The target was a DUF4177 domain-containing protein from Fibrobacterota.

Target sequence: MQKWEYLLIIAEKYGKGIFGHVLPKEASWKVHFVNGENLKNWTDVTLYNYLNKIGEQGWEVTTMTTHTIIRTGSLPVEHMYLTAKRPKP

Starting nanobody binder, numbered sequentially along the chain: QVQLVESGGGLVQTGGSLRLSCAASGRVSSLFGMGWFRQAPGKEREFVSSINFVGGSTFYANSVKGRFTISRDNAKNTVYLQMNSLKAEDTAVYYCAATDNPSYDWDNPSSYDYWGQGTQVTVSS

Predicted complex (target, then binder):
């Protein structure tokens, strides 16, 4: 009977400006939450590097969706929800 | 699955320097981070420094910032702690720790699953 483990990953599109500007093209996806836990250093954790690292642990991304979060008085924030799975012995 | 071996501890004078090493072996490709904790006699284990293997970010306890530097040699699976300007209050057993938890908390010892045996650092006048 094949069994599976799962990761639930929430990434946020985050940009640091150069010369005091924050441009959408310079933003990158950063991994903010994994299985409901906030990664304290998340702004240093690019989605690309994170996915490659969990790939070394055997995780395969199975779903990926994006959502825009809009709050009064703030710029829109883009979130990406990913699930990954791997075989469990 | 991961074994950690610390080295580089010893006796040093106040103001001196030491370099600790932690060699990781086994399933090292799965590690998300490594760090250093220390424990003085009669005290709780406390965070010293850590390095995240995703992105390479480094973290330091306030008591060691500017004096200690953590670094990693990816080819050797070894993490180093360069300790400069040592003080008497740095005297402790230093433990290397590692984790393969994708959501680990870098300054929380409960987030680390693998621990070395410890190396004694003694700073004397």
């Amino acid at each position: 009977m094949q069994k599976w483990e799962y990761l639930l990953i929430i990434a946020e599109k985050y940009g640091k400006g150069i010369f005091g500007h924050v441009l959408p093209k310079e933003a990158s996806w950063k991994v903010h939450f994994v299985n409901g836990e906030n990664l304290k250093n998340w702004t240093d954790v690019t989605l690309y590097n994170y996915l490659n690292k969990i790939g070394e642990q055997g995780w395969e991304v199975t779903t990926m969706t994006t959502h825009t979060i809009i709050r009064t008085g703030s710029l829109p924030v883009e979130h990406m929800y990913l699930t990954a799975k791997r075989p469990k012995p | 699955q991961v074994q950690l071996v610390e080295s580089g501890g010893g006796l040093v004078q106040t103001g001196g320097s030491l370099r600790l090493s932690c060699a990781a072996s086994g399933r090292v490709s799965s590690l998300f981070g490594m760090g250093w904790f220390r424990q003085a006699p009669g005290k709780e284990r406390e965070f010293v420094s850590s390095i995240n293997f995703v992105g390479g970010s480094t973290f330091y306890a306030n008591s060691v910032k500017g004096r200690f530097t953590i670094s990693r040699d990816n080819a050797k699976n070894t993490v180093y702690l360069q300790m400069n300007s040592l003080k008497a209050e740095d005297t402790a057993v230093y433990y290397c720790a590692a984790t393969d938890n994708p959501s680990y908390d870098w300054d929380n010892p409960s987030s680390y699953d693998y621990w070395g045996q410890g190396t004694q650092v003694t700073v004397s006048s």

All structures and binding outcomes described here were computed, and none was measured in an experiment.

## Step 1: S57Q

Basically, S57Q pushed predicted binding downward. The binder's Ser57, in the CDR2 loop, had rested against the target's Asp44 and hydrogen bonded to it. With glutamine there, the binder could no longer be placed confidently on the target. Glutamine can form hydrogen bonds too, so its extra length was the likelier problem. The starting design remained the parent sequence, the best so far and the base for the next mutation.

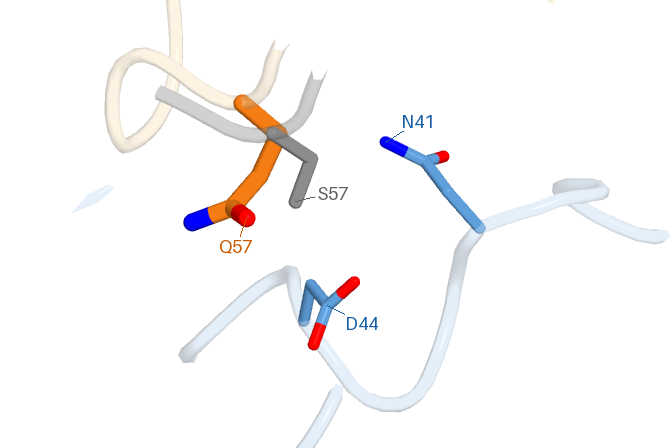
S57Q beside target Asn41 and Asp44, with the old side chain in gray, the new one in orange and target residues in blue. The close-ups each come from a single predicted structure, whose polar contacts are dashed; the text goes by what most predictions agree on, which may be fewer bonds.

## Step 2: F32Y and N52Q

The paired mutations F32Y and N52Q in the binder weakened predicted binding to the target. In CDR1, Phe32 had nestled against a helical patch formed by the target's Tyr50, Lys53, Ile54 and Gln57, while Asn52 in CDR2 had only grazed target Val45. The variant had no reliable docking position. Burying tyrosine's hydroxyl may have been costly, but the longer glutamine could also have been responsible. Both were dropped.

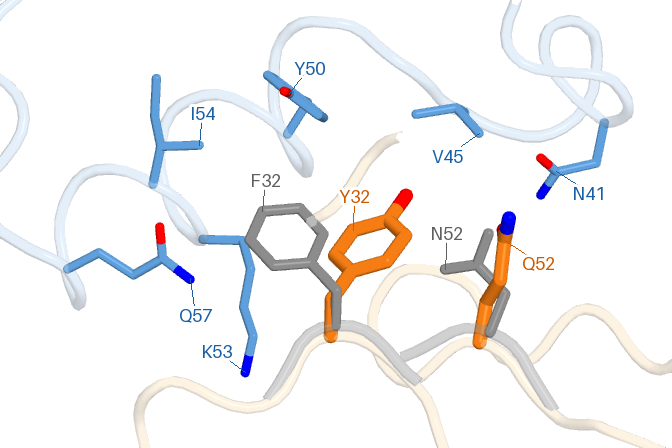
F32Y and N52Q, laid onto the earlier design's pose, with target Asn41, Val45, Tyr50, Lys53, Ile54 and Gln57.

## Step 3: S57G and D105E

For predicted binding to the target, S57G with D105E was roughly neutral. Glycine gave up the hydrogen bond to target Asp44 and just brushed Asn41. In CDR3, Asp105 had formed a salt bridge with target Lys40, whereas Glu105 sat near another negative charge, the target's Glu37. Losing both interactions at so little cost suggested that neither was essential. The parent sequence stayed as it was.

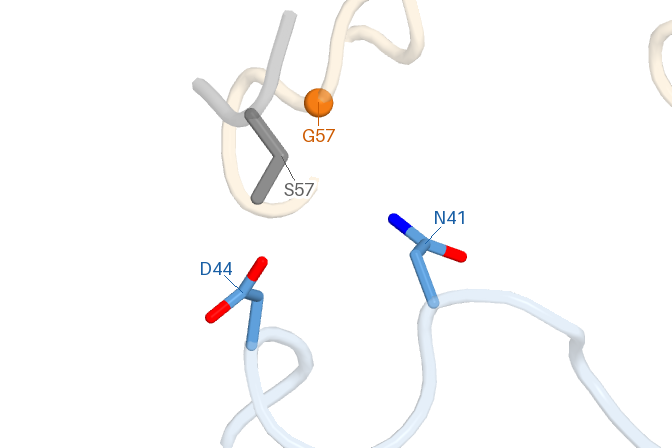
S57G with target Asn41 and Asp44.

## Step 4: S30W and S103R

Together, S30W and S103R pushed predicted binding upward. In CDR1, Trp30 kept serine's backbone hydrogen bond to target Gln57, while also lying against that residue and hydrogen bonding to the backbone of target Glu56. In CDR3, Ser103 had touched only target Val34. Arg103 kept that contact and reached the target's Glu37, adding packing and a salt bridge.

Both larger side chains seemed to use surface that serine could not reach, although their contributions could not be separated. This variant became the parent sequence.

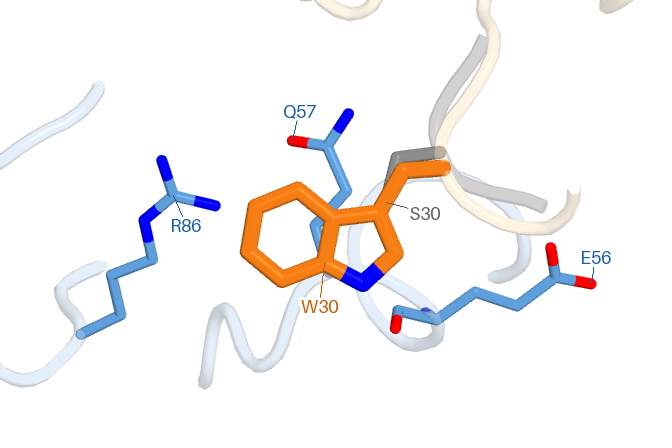
S30W with target Glu56, Gln57 and Arg86.

## Step 5: N108D

The CDR3 mutation N108D in the binder left predicted binding about where it was. Neither asparagine nor aspartate made lasting contact with the target, so the new charge had no obvious partner. Elsewhere, the binder's Asp105 settled against target Lys40 without any clear benefit. The mutation was not kept.

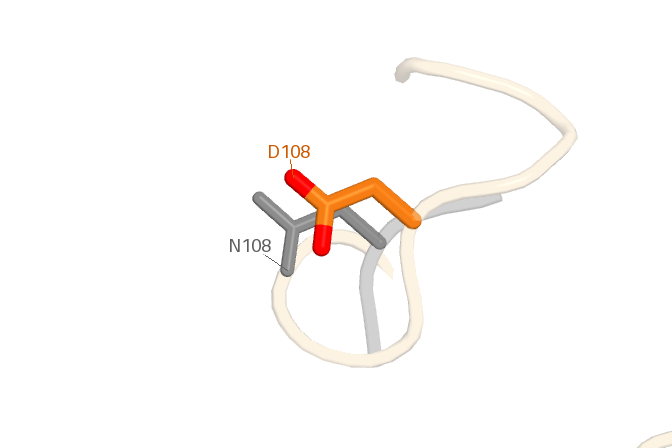
N108D, with no target residue near enough to be drawn.

## Step 6: L31A and D100Q

For predicted binding, L31A with D100Q was highly detrimental. Leu31 in CDR1 and Asp100 in CDR3 had made backbone hydrogen bonds to the target's Lys53 and Gln57, respectively, and the variant yielded no trustworthy bound arrangement. Backbone bonds can in principle survive a side chain swap, so one or both original side chains may have been holding the loops in shape. The pair was discarded.

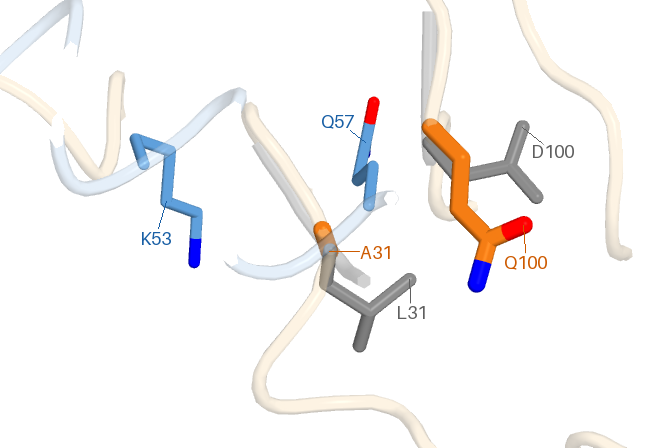
L31A and D100Q with target Lys53 and Gln57.

## Step 7: F32V and F59S

Basically, F32V with F59S drove predicted binding down. Where the binder's Phe32 had spanned target Tyr50, Lys53, Ile54 and Gln57, the smaller valine reached only Lys53. In CDR2, Ser59 replaced phenylalanine's packing against target Asn41 with a hydrogen bond, and the binder's Ser57 lost its bond to target Asp44. Removing the aromatic rings probably left a looser fit, though either mutation could have dominated. Neither was carried forward.

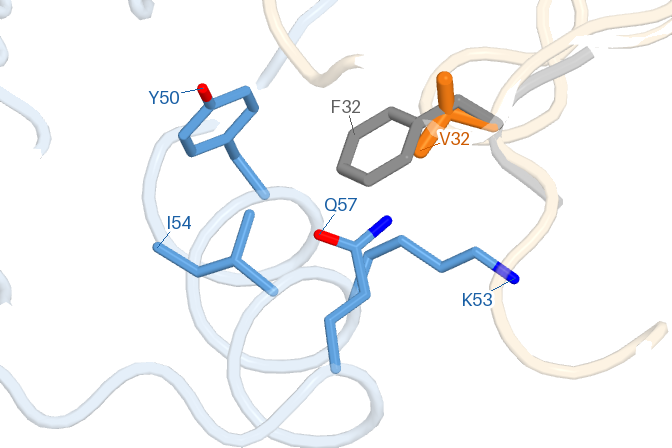
F32V with target Tyr50, Lys53, Ile54 and Gln57.

## Step 8: W30S and R103Y

The double mutation W30S and R103Y in the binder weakened modelled binding. Back as serine, position 30 retained only its backbone hydrogen bond to target Gln57. Tyr103 lay across the target's Leu7, Val34, Asn35 and Glu37 but, being uncharged, could not keep arginine's salt bridge to Glu37.

The binder's Ser57 gained a hydrogen bond to target Asn41, and its Asp105 a salt bridge with target Lys40. These apparently fell short of replacing what was lost, and the parent sequence kept Trp30 and Arg103.

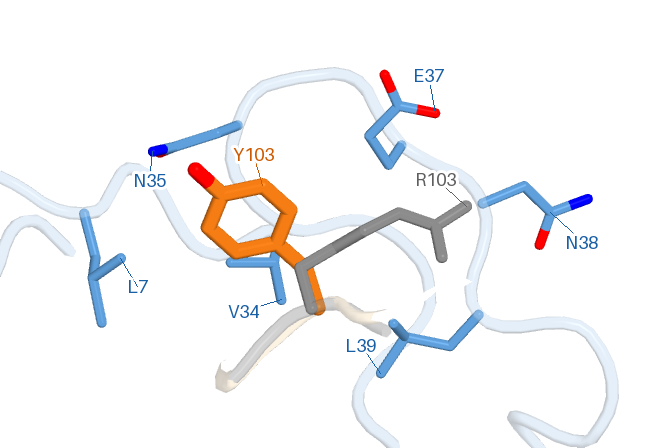
R103Y with target Leu7, Val34, Asn35, Glu37, Asn38 and Leu39.

## Step 9: L31M and F32H

For binding to the target, L31M with F32H was predicted to be severely detrimental. In the parent sequence, Leu31 had made its backbone bond to target Lys53, and Phe32 had covered the surrounding helix surface. The variant's placement was too uncertain to read new contacts. Histidine is more polar than phenylalanine and methionine more flexible than leucine, so the pair may have disturbed both the packing and the shape of CDR1. Both were rejected.

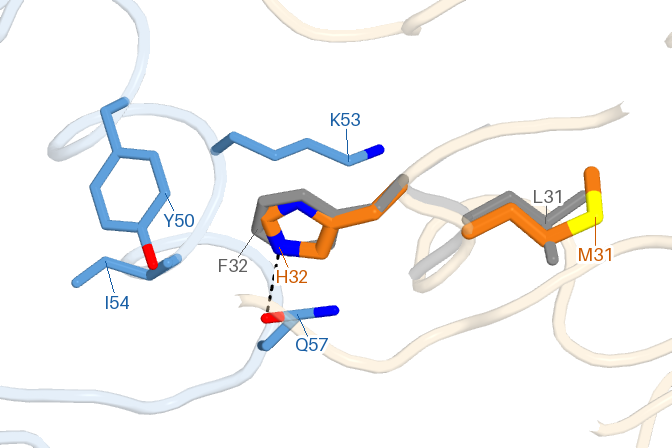
F32H and L31M with target Tyr50, Lys53, Ile54 and Gln57.

## Step 10: N52D and D113R

In combination, N52D and D113R moved predicted binding upward. The binder's Asn52 had no stable target contact in the parent sequence, and Asp52 only skimmed the target's Asn41. Position 113, in CDR3, made no persistent contact as either aspartate or arginine, despite the charge reversal. The contacts did not explain the gain, and neither mutation could be credited alone. Both entered the parent sequence.

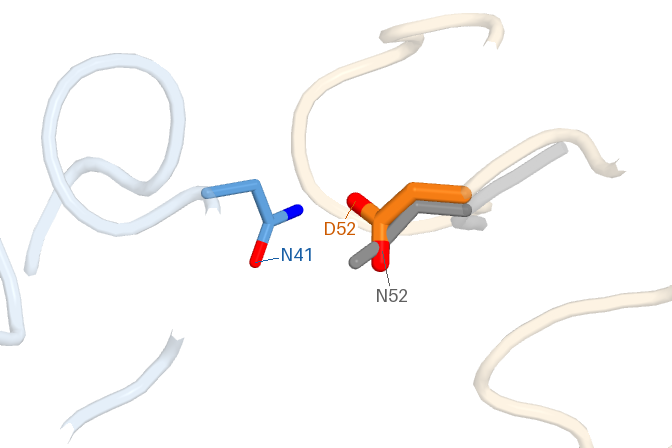
N52D with target Asn41.

## Step 11: V28T

The CDR1 mutation V28T in the binder left expected binding essentially as it was. Threonine has much the same branched shape as valine, with a hydroxyl in place of a methyl group. Neither residue engaged the target consistently, which probably explained why the added polarity mattered so little. The parent sequence retained Val28.

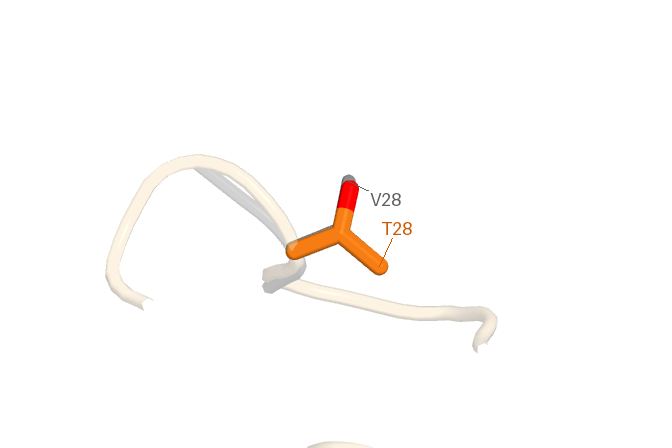
V28T, with no target residue within drawing distance.

## Step 12: L31E and F59T

For computed binding, L31E with F59T was strongly detrimental. The binder's Leu31 had bonded through the backbone to target Lys53, and its Phe59 had leaned on target Asn41. Glutamate might look like a natural partner for that lysine, yet no convincing complex emerged, and the pair was dropped.

As in steps 6 and 9, replacing Leu31 coincided with a large loss. That pointed to a structural role for leucine, although another mutation accompanied it each time.

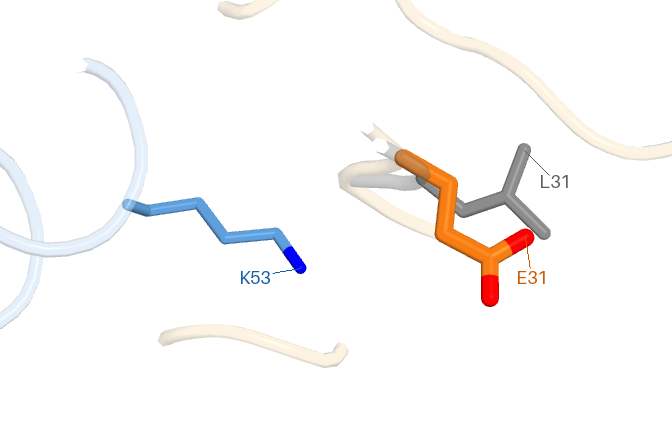
L31E, laid onto the earlier design's pose, with target Lys53.

## Step 13: N108D again

Basically, N108D pushed predicted binding nowhere. The parent sequence now carried Asp52 and Arg113, but binder position 108 still had no regular contact with the target before or after the swap. An extra negative charge here seemed tolerable in both backgrounds and useful in neither, and Asn108 stayed.

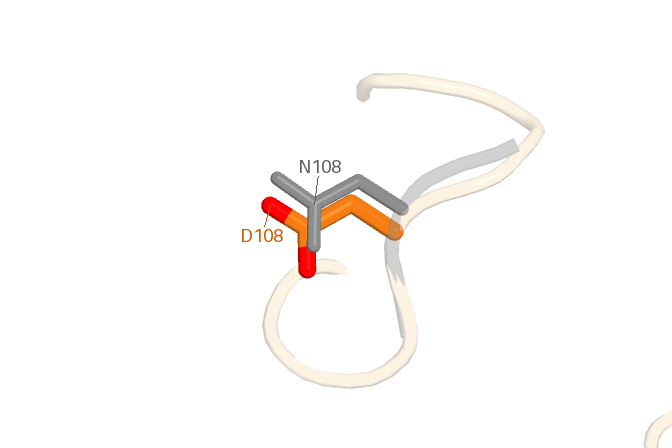
N108D in the later parent sequence, with no target residue close enough to show.

## Step 14: N101S

The CDR3 mutation N101S in the binder strengthened predicted binding to the target. Neither Asn101 nor Ser101 held a contact with the target, but the binder's nearby Arg103 gained a hydrogen bond to the backbone of target Asn38. The effect was plausibly indirect, with the smaller side chain letting the loop position its arginine better. Ser101 joined the parent sequence.

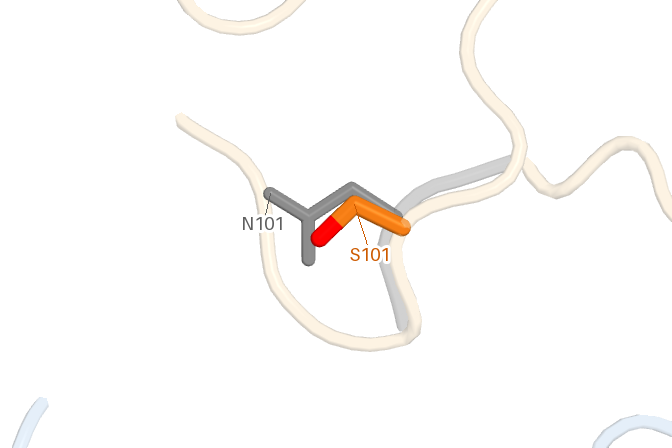
N101S, with no target residue near enough to appear.

## Step 15: P102F and R103S

For predicted binding, the CDR3 pair P102F and R103S was detrimental. Phe102 preserved proline's contact with target Leu7 and its backbone hydrogen bond to target Tyr50, and also reached Val34. Ser103 managed only a hydrogen bond to target Glu37. Arginine had formed a salt bridge there, lain along the target's Val34, Glu37 and Leu39, and bonded to the backbone of its Asn38.

Losing that network was a likely cause, though proline's rigidity may also have mattered. A regained salt bridge between binder Asp105 and target Lys40 did not compensate, and neither mutation was kept.

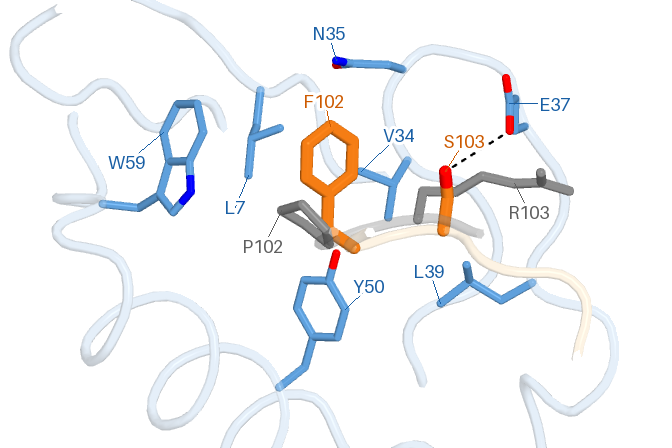
P102F and R103S with target Leu7, Val34, Asn35, Glu37, Leu39, Tyr50 and Trp59.

## Step 16: V28I and D52E

Together, V28I and D52E sent predicted binding downward. The binder's Val28 had lightly touched target Lys53, while Ile28 made no sustained contact. Its Asp52 was by now hydrogen bonded to target Asn41, and Glu52 kept that bond. Each mutation added just one carbon, and the small contact changes did not account for the loss. The parent sequence was unchanged.

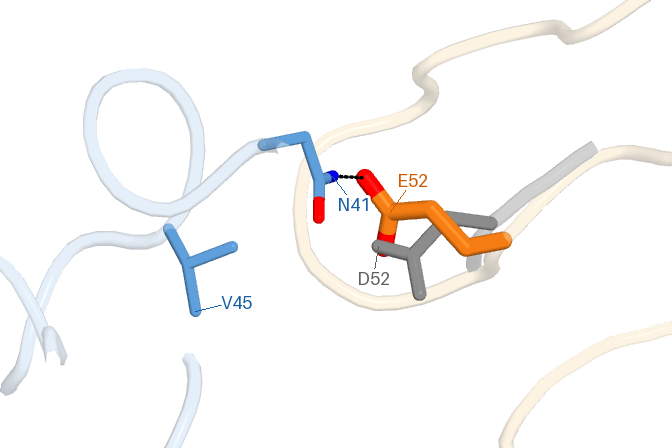
D52E with target Asn41 and Val45.

## Step 17: S57K and D100N

The loop mutations S57K and D100N in the binder weakened predicted binding. Lys57 replaced serine's hydrogen bond to target Asp44 with packing and a salt bridge, and Asn100 kept the backbone bond to target Gln57. These favorable-looking contacts left the result unexplained. A long side chain at binder position 57 may have been a poor fit, as in step 1, or Asp100's charge may have helped organize CDR3. Neither mutation was adopted.

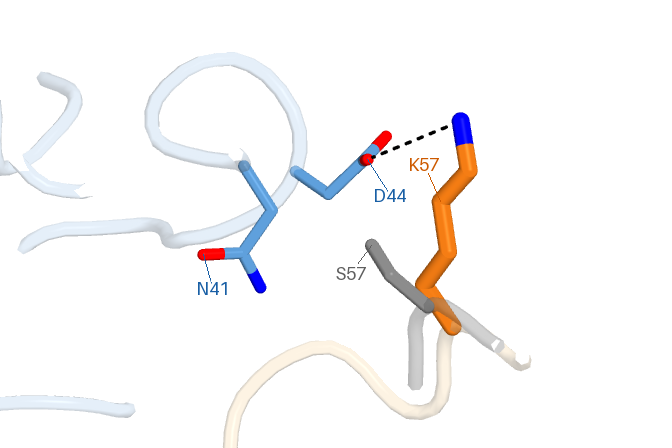
S57K with target Asn41 and Asp44.

## The final design

The best design was the parent sequence from step 14, carrying S30W, N52D, N101S, S103R and D113R. Its predicted binding was far better than that of the starting nanobody, and its interface was modelled with moderate confidence.

Final sequence: QVQLVESGGGLVQTGGSLRLSCAASGRVSWLFGMGWFRQAPGKEREFVSSIDFVGGSTFYANSVKGRFTISRDNAKNTVYLQMNSLKAEDTAVYYCAATDSPRYDWDNPSSYRYWGQGTQVTVSS

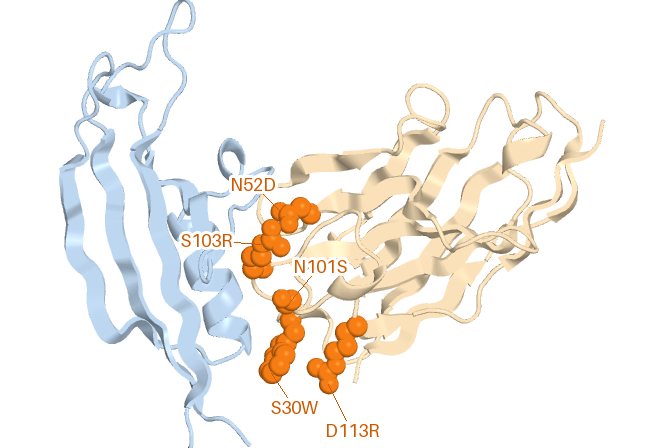
The whole final complex, with the target in pale blue, the binder in pale orange and side chains that differ from the start as orange spheres.

## What this target wants from a binder

Along the target's helix from Tyr50 to Gln57, the predictions favored large aromatic side chains in CDR1, namely Trp30 and Phe32. Backbone hydrogen bonds from binder positions 29 to 31, 100 and 102 secured the same helix. The binder's Val54 added hydrophobic packing there, although it was never varied.

At the target's Val34 to Leu39 stretch, they favored a long, positively charged arginine at binder position 103, paired with target Glu37 and accompanied by the binder's Pro102 and small Ser101. Near target Asn41 and Asp44, the preferred binder residues were the short, polar Asp52 and Ser57, alongside aromatic Phe59. Arg113 arrived with Asp52, and its own value remained unknown.

The predictions argued against replacing the binder's Leu31, Phe32, Asp100 or Arg103, removing the ring at position 59, or lengthening positions 52 and 57, though most of that evidence came from paired mutations. They also gave little reason to chase salt bridges for their own sake, since variants that gained one to target Lys40 or Asp44 still had weaker predicted binding.